Scientist: The target is bacterial 2-C-methyl-D-erythritol 2,4-cyclodiphosphate synthase.

Target sequence: MNIKTGIGQDSHRFEKENGKPLLLAGIEFTHPFGLEGNSDADVVFHSITNSISSVTGINILGSVADQLAQKGHKDSSEYLNLALNDLGEWKINHIAIAIECQVPKISPQIDAMKENIAQICKINISDIGITATTGEDLTAFGRGEGIQVITIITVIKS

Starting minibinder sequence: QNYTRAEREVIKEALRRRLDALLPIYRRLAALRLEGEERARAEAAYDRVIVAMYDIRKQIRALQ

Computed backbone of the complex, before any changes:
């Protein structure tokens, strides 16, 4: 059995003016500002995508995602699916997600987020862990300026 | 709702003015760092403001 670990990070500032909804793992949160970016800026899906890219060595969130967004493909689950296709025979064993943001409250939506991730990644909900912290005003994310997500995946190949 | 393009723009502008009126209130509440009963009241006010602003932005999106 072969095991690899991937780590991915992403962060985005909150928009300061009118814009898009706030999507985290495809779930729309009740918050008046979305995140800045060329896509829907789903920072959770981006972080997972980057964690997969760290295993495969194939970058998605650079030029590939920018070209797709410029053509109107702004759904971050599409970028995640591209990364998933690159895994080949590797199977995701576990996804661990850490979120830092002062707002919004994450806890009420964790189960819905896990369900969406499980469906896209084709794994059991029990193989996904999500934790969140407000950051206690210690960082820009803890001061409400944006959201940071760090994702670790474990993949296996028989 | 079957609004004309011109009617949609008038409605969106009215909604934007309401959003602009809420924005300084939101920013003040978001910056507060309070304790005890004052924190609870500030958090309740914050929640009401974010729901109001969210609903306005959702209405604007529906008129695109």
């Amino acid at each position: 059995m072969n095991i690899k670990t991937g780590i991915g990070q992403d962060s985005h500032r909150f928009e300061k003016e009118n814009g898009k909804p706030l999507l985290l793992a495809g779930i729309e949160f009740t918050h008046p500002f979305g995140l800045e970016g060329n896509s829907d800026a789903d920072v959770v899906f981006h972080s997972i995508t980057n964690s997969i890219s760290s295993v495969t060595g194939i970058n998605i969130l650079g030029s590939v995602a920018d070209q797709l967004a410029q053509k109107g493909h702004k759904d971050s689950s599409e970028y995640l699916n591209l990364a998933l296709n690159d895994l080949g025979e590797w199977k995701i064993n576990h996804i661990a997600i850490a979120i830092e943001c002062q707002v919004p409250k994450i806890s009420p939506q964790i189960d819905a987020m896990k369900e969406n991730i499980a469906q896209i990644c084709k794994i059991n909900i029990s193989d996904i862990g999500i934790t969140a912290t407000t950051g206690e005003d210690l960082t820009a994310f803890g001061r409400g300026e944006g959201i940071q997500v760090i994702t670790i995946i474990t993949v296996i190949k028989s | 709702q079957n609004y004309t393009r011109a009617e949609r723009e008038v409605i969106k502008e009215a909604l934007r003015r309401r959003l602009d009126a809420l924005l300084p209130i939101y920013r003040r509440l978001a910056a507060l760092r309070l304790e005890g009963e004052e924190r609870a009241r500030a958090e309740a006010a914050y929640d009401r403001v974010i729901v109001a602003m969210y609903d306005i932005r959702k209405q604007i999106r529906a008129l695109q």

Colleague: All structures and binding outcomes here are computed predictions, not experimental measurements.

Scientist: The first candidate is Y46L/Y54E, on the binder's second helix. Y46 rests against target V103, while Y54 hydrogen-bonds to target E28 and lies along T30 and H31. What happens?

Colleague: Predicted affinity is far lower, so the start remains our reference, the best design so far. No reliable pose emerges. Glutamate may be repelled by target E28, though either mutation could be responsible.

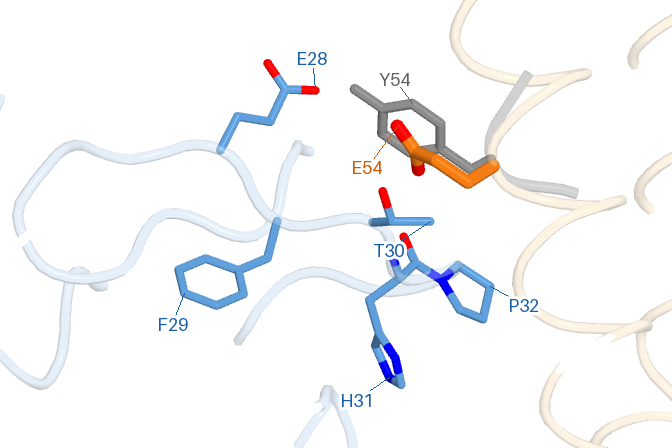
Binder Y54E beside target E28, T30 and H31, with the old side chain gray, the new one orange and target residues blue. Throughout, dashed lines are the polar contacts of just the one model drawn; the discussion ignores those that don't recur across predictions.

Scientist: What about I50Y? That isoleucine, also on the second helix, sits against target P32.

Colleague: It scores far below the reference, and the binder's placement becomes uncertain. Tyrosine is probably too bulky for the space beside the proline.

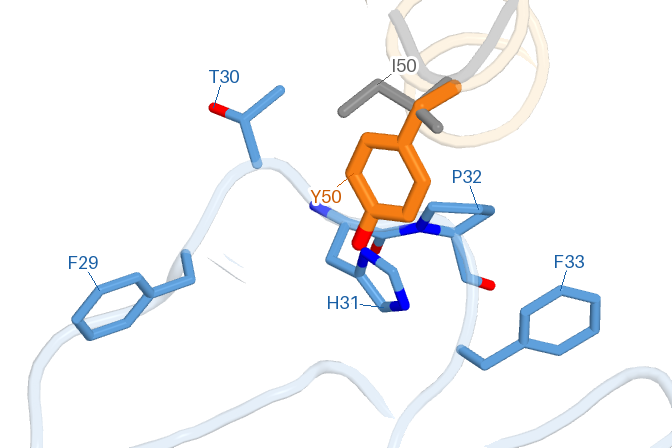
Binder I50Y, laid onto the earlier design's pose, near target H31, P32 and F33.

Scientist: R33T/Y46I changes the binder's loop arginine, which forms a salt bridge with target D137, and the tyrosine touching target V103.

Colleague: The pair is predicted to impair binding. There is no dependable pose to inspect, but threonine cannot supply the charge, and isoleucine may fit less well than a ring.

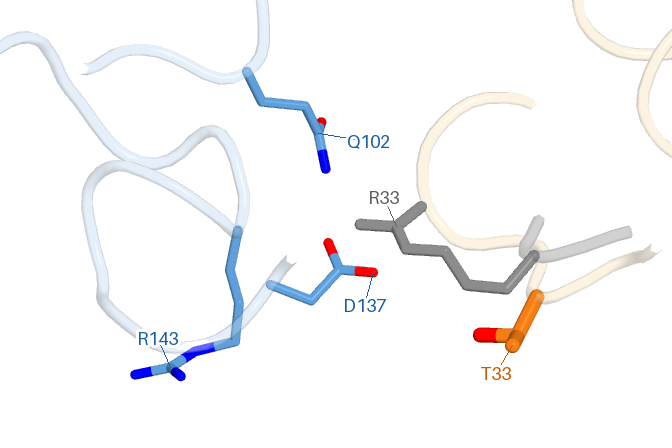
Binder R33T with target Q102, D137 and R143.

Scientist: And L23Y/A30L, on the first helix? L23 touches target F33, and A30 just grazes target Q102.

Colleague: This is expected to be a stronger binder and becomes the reference. Y23 keeps target F33 and adds K16. L30 meets target Q102, V103 and G144, with a backbone hydrogen bond to Q102, and binder R57 gains a hydrogen bond to the target's K16 backbone. Both larger side chains seem to cover more surface, though their contributions cannot be separated.

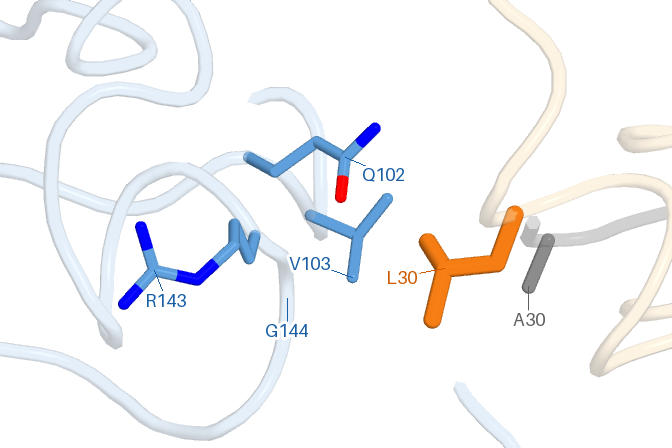
Binder A30L with target Q102, V103 and G144.

Scientist: Y23 now lies against target K16 and F33. How does Y23H fare?

Colleague: It scores below the reference. Histidine keeps target F33 but loses K16, suggesting that the smaller ring cannot span both. Binder R57 gains a hydrogen bond to the target's E17 backbone, apparently without compensating.

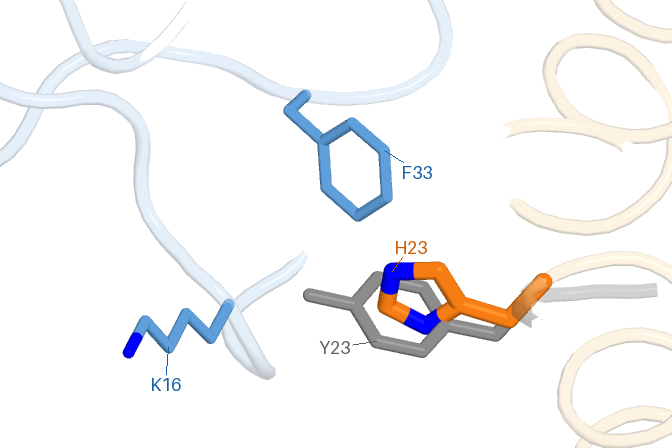
Binder Y23H with target K16 and F33.

Scientist: I50L swaps the isoleucine against target P32 for its isomer. Does that matter?

Colleague: Predicted affinity is much lower, with no trustworthy pose. Since the two are similarly sized and hydrophobic, shape is the likely cause: isoleucine branches at the beta carbon, next to the backbone, and leucine one carbon farther out.

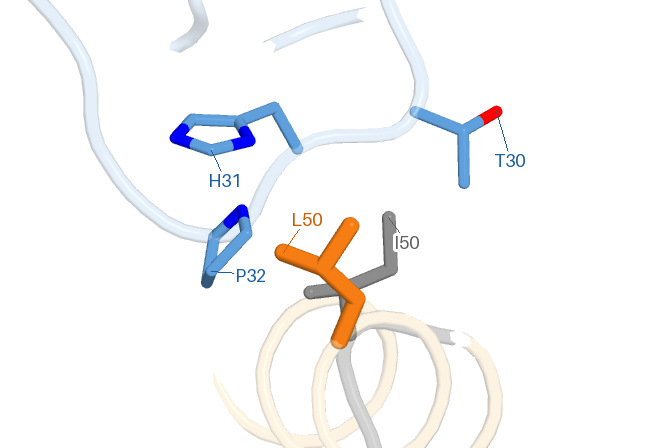
Binder I50L with target T30, H31 and P32.

Scientist: Take D20R/Y54S. D20, on the binder's first helix, forms a salt bridge with target K16, and Y54 covers target E28, T30 and H31.

Colleague: That is expected to be a far weaker binder. R20 has no lasting contact, S54 trades the ring's contacts for a hydrogen bond to the target's H31 backbone, and binder L30 loses target G144. Binder R61 gains a hydrogen bond to the target's G19 backbone. The charge reversal and the missing ring could both contribute.

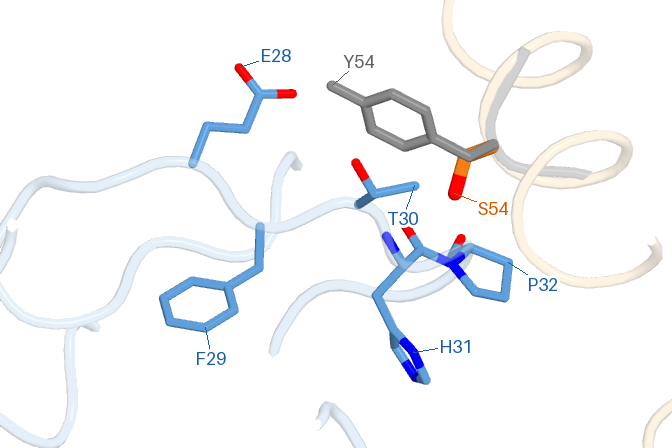
Binder Y54S with target E28, T30 and H31.

Scientist: What of E13G, at a first-helix position with no persistent target contact?

Colleague: It scores about level with the reference and is not kept. Glycine makes no steady contact either, which probably explains the tolerance, although binder L30 loses its touch on target G144.

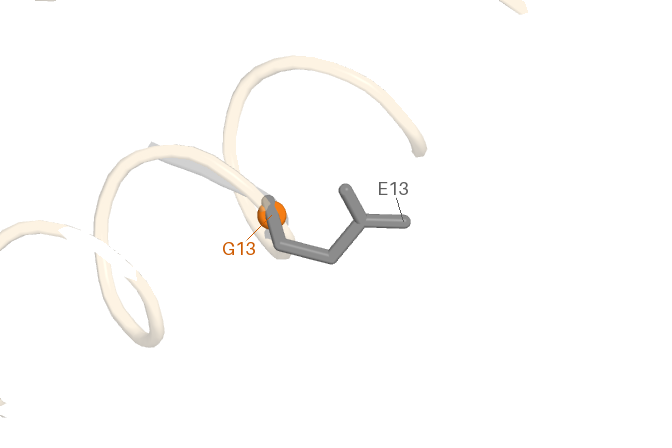
Binder E13G, with no target residue close enough to draw.

Scientist: R33N/Y54S replaces the arginine paired with target D137 and the tyrosine bonded to target E28.

Colleague: Together they are predicted to impair binding severely. N33 finds no steady partner, and S54 only brushes target T30, H31 and P32. Both replacements look too short to maintain the old interactions.

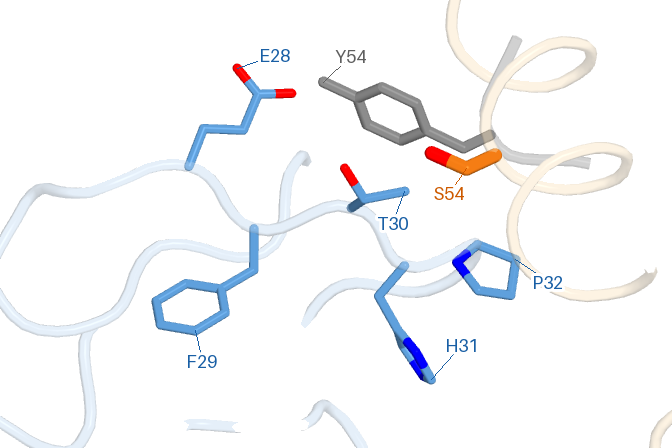
Binder Y54S beside the target stretch from E28 to P32.

Scientist: How about M53H/Y54R? M53, on the second helix, lies over target P32 and F33, while Y54 meets target E28, T30 and H31.

Colleague: It falls far below the reference and cannot be placed reliably. Arginine might seem a match for target E28, but making both positions more polar plausibly sacrifices packing along this loop.

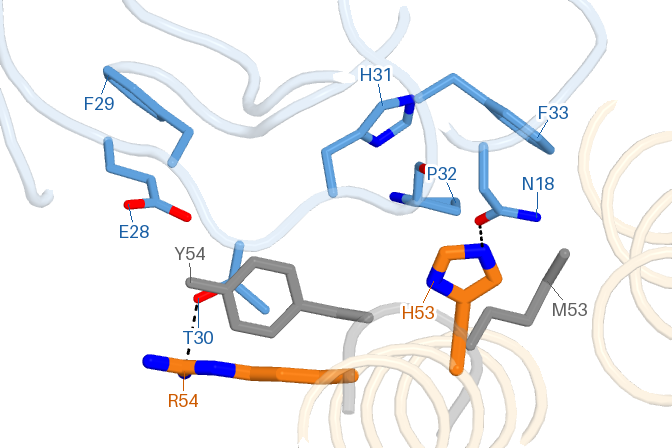
Binder M53H/Y54R with target E28, H31, P32 and F33.

Scientist: R57, on the binder's second helix, hydrogen-bonds to the target backbone at K16 and P32 and touches P32 and F33. What does R57M do?

Colleague: Predicted affinity is essentially unchanged, so arginine stays. Methionine rests against target G19 and P32, binder R61 gains packing with G19, and binder Y54 loses its packing with target E28. New nonpolar contact may roughly offset the lost hydrogen bonds.

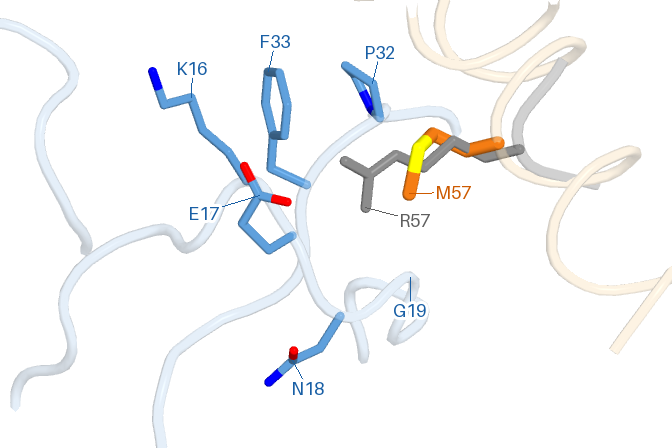
Binder R57M with target K16, G19, P32 and F33.

Scientist: And D20A, at the aspartate paired with target K16?

Colleague: The prediction is for weaker binding. Alanine makes no stable contact, and binder R57 loses its hydrogen bond to the target's K16 backbone. This single mutation suggests that the salt bridge is useful, perhaps partly by holding the lysine in place.

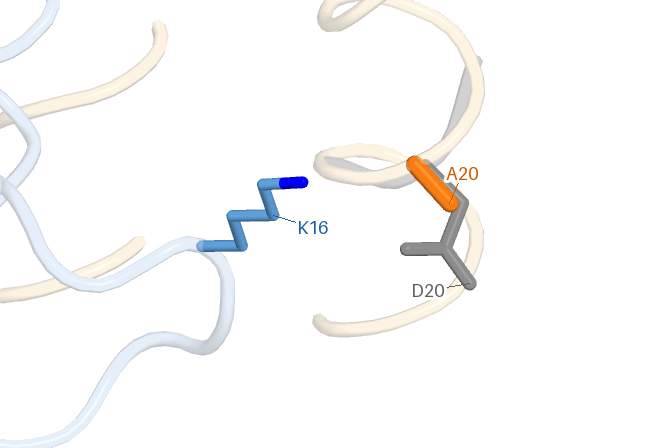
Binder D20A with target K16.

Scientist: R57Q returns to the arginine that bonds to the target backbone at K16 and P32.

Colleague: It is predicted to improve binding and joins the reference. Glutamine keeps the hydrogen bond and packing at target P32 but gives up K16 and F33. Packing also disappears between binder L30 and target G144, and between binder R33 and target D137. The contacts do not explain the gain.

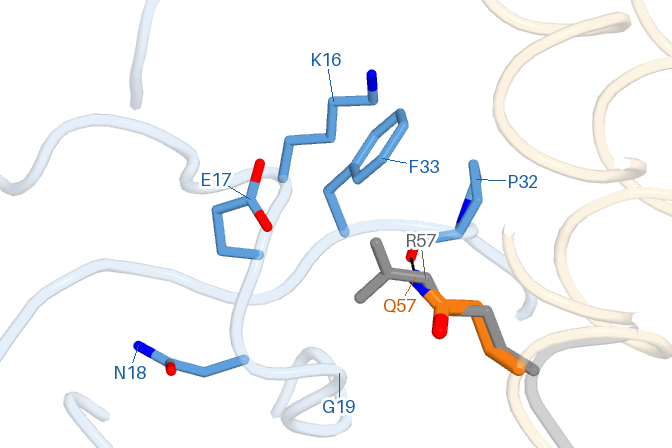
Binder R57Q with target K16, P32 and F33.

Scientist: From there, M53Y/Q57S changes the methionine on target P32 and F33 and the glutamine bonded to the P32 backbone. What is the result?

Colleague: Much lower predicted affinity, and no settled pose. Tyrosine may crowd the target loop, or serine may fall short of its backbone, or both.

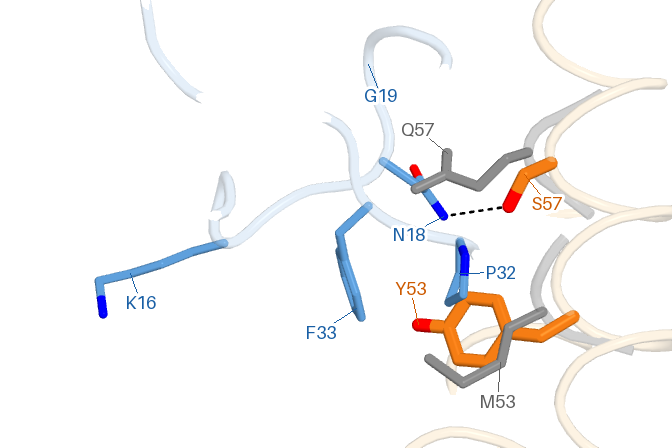
Binder M53Y/Q57S with target G19, P32 and F33.

Scientist: Consider L30S/Y54H. L30 contacts target Q102 and V103, and Y54 still engages target E28, T30 and H31.

Colleague: This candidate scores far below the reference. S30 only skims target Q102. H54 keeps a hydrogen bond to target E28 and contact with T30 and H31, but no longer packs against E28. Although binder Y26 gains target P32, reduced packing at the mutated sites probably matters more.

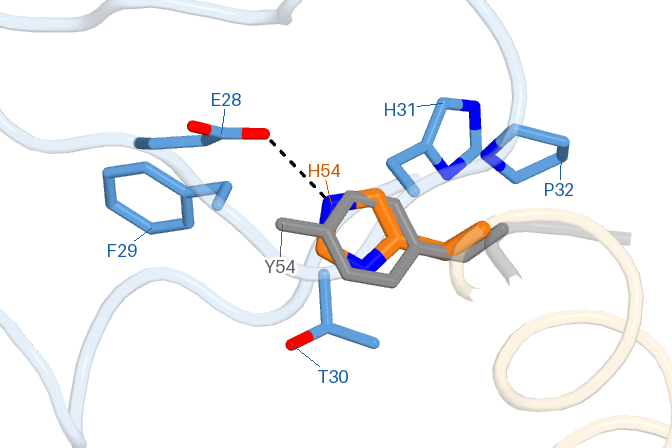
Binder Y54H with target E28, T30 and H31.

Scientist: L19F/L30R pairs a first-helix leucine that has no regular target contact with the one on target Q102 and V103.

Colleague: It is expected to be a weaker binder. F19 reaches target P32 and F33, but R30 makes only glancing contact with target Q102, R143 and G144, and binder Y23 loses target K16. Those losses may outweigh whatever the new ring adds.

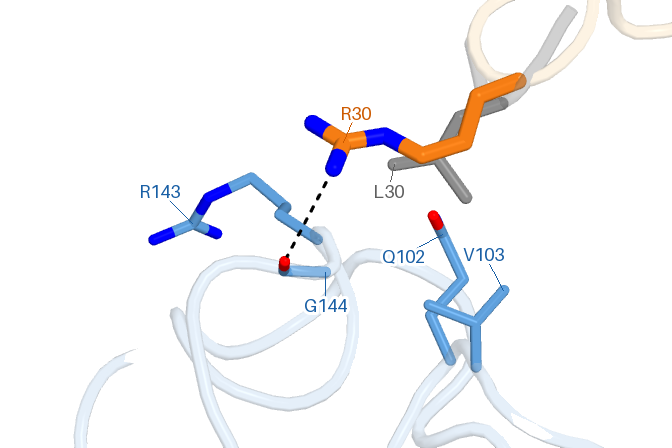
Binder L30R with target Q102, V103, R143 and G144.

Scientist: Y23F removes the hydroxyl from the ring against target K16 and F33. Any effect?

Colleague: Predicted affinity is about the same, and the reference keeps tyrosine. Phenylalanine holds both contacts, so the ring appears to matter more than the hydroxyl.

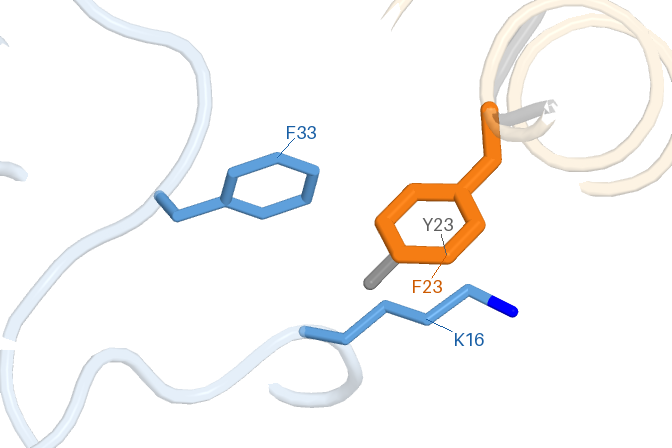
Binder Y23F with target K16 and F33.

Scientist: What about Y46F/I50T, at the residues touching target V103 and P32, respectively?

Colleague: It scores above the reference, and both mutations are carried forward. F46 keeps target V103, T50 keeps target P32, and binder R33 regains packing against target D137. Threonine is beta-branched like isoleucine, which may be why it fits where leucine and tyrosine seem not to. Neither mutation can be credited alone.

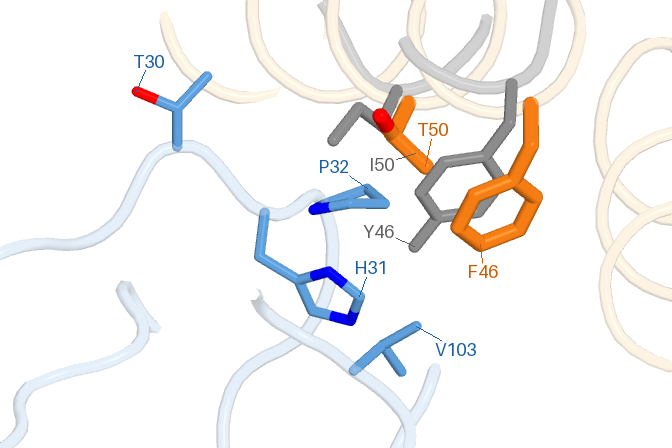
Binder Y46F/I50T with target P32 and V103.

Scientist: R61, near the end of the binder's second helix, forms a salt bridge with target E28, hydrogen-bonds to the target's G19 backbone and leans on its P21. How does R61L compare?

Colleague: It is predicted to impair binding greatly. Leucine scarcely reaches target G19, and although binder K58 picks up a salt bridge with target E28, that apparently cannot replace arginine's combination of reach, charge and hydrogen bonding.

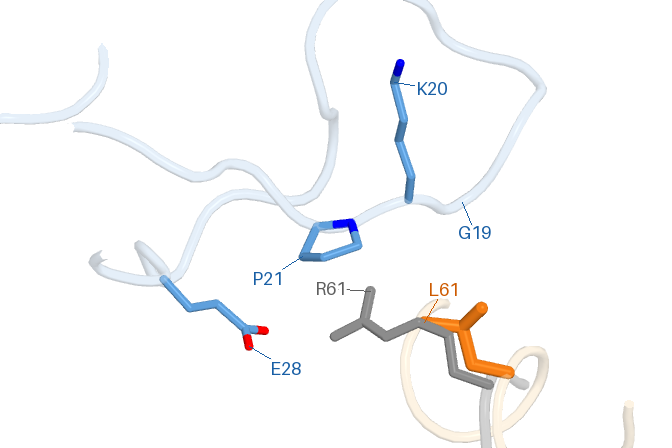
Binder R61L with target G19, P21 and E28.

Scientist: Which design is best overall?

Colleague: The one carrying L23Y/A30L/Y46F/I50T/R57Q. Its predicted affinity is far higher than the start's, and its interface is modelled with confidence.

Final sequence: QNYTRAEREVIKEALRRRLDALYPIYRRLLALRLEGEERARAEAAFDRVTVAMYDIQKQIRALQ

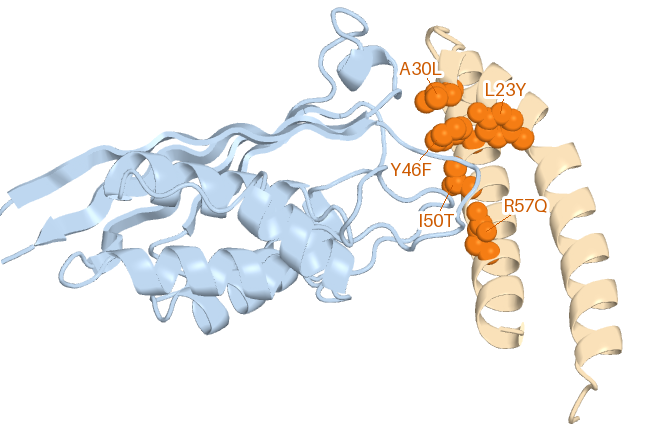
The whole final complex, with the target pale blue, the binder pale orange and side chains that differ from the start as orange spheres.

Scientist: So what does this target want from a binder?

Colleague: The predictions favor a close fit around the target loop from E28 to F33. The binder supplies a compact, beta-branched residue at 50 against target P32, methionine at 53 across P32 and F33, and tyrosine at 54 along E28, T30 and H31. At binder position 57, glutamine bonded to the target's P32 backbone is preferred to arginine. Tyrosine or phenylalanine at binder position 23 spans target K16 and F33. At a second patch, binder L30 and F46 put hydrophobic side chains against target V103.

Complementary charges surround these contacts: binder R61 with target E28, binder D20 with target K16, and binder R33 with target D137. The final model also places binder Y26 on target H31 and F33, and pairs binder D47 with target K105, though no candidate tests either.

On the binder, the predictions argue against leucine or tyrosine at 50, histidine at 23, and removing the charged side chains at 20 or 61. They also disfavor replacing R33, M53 or Y54, or making position 30 polar, although that evidence comes only from paired mutations.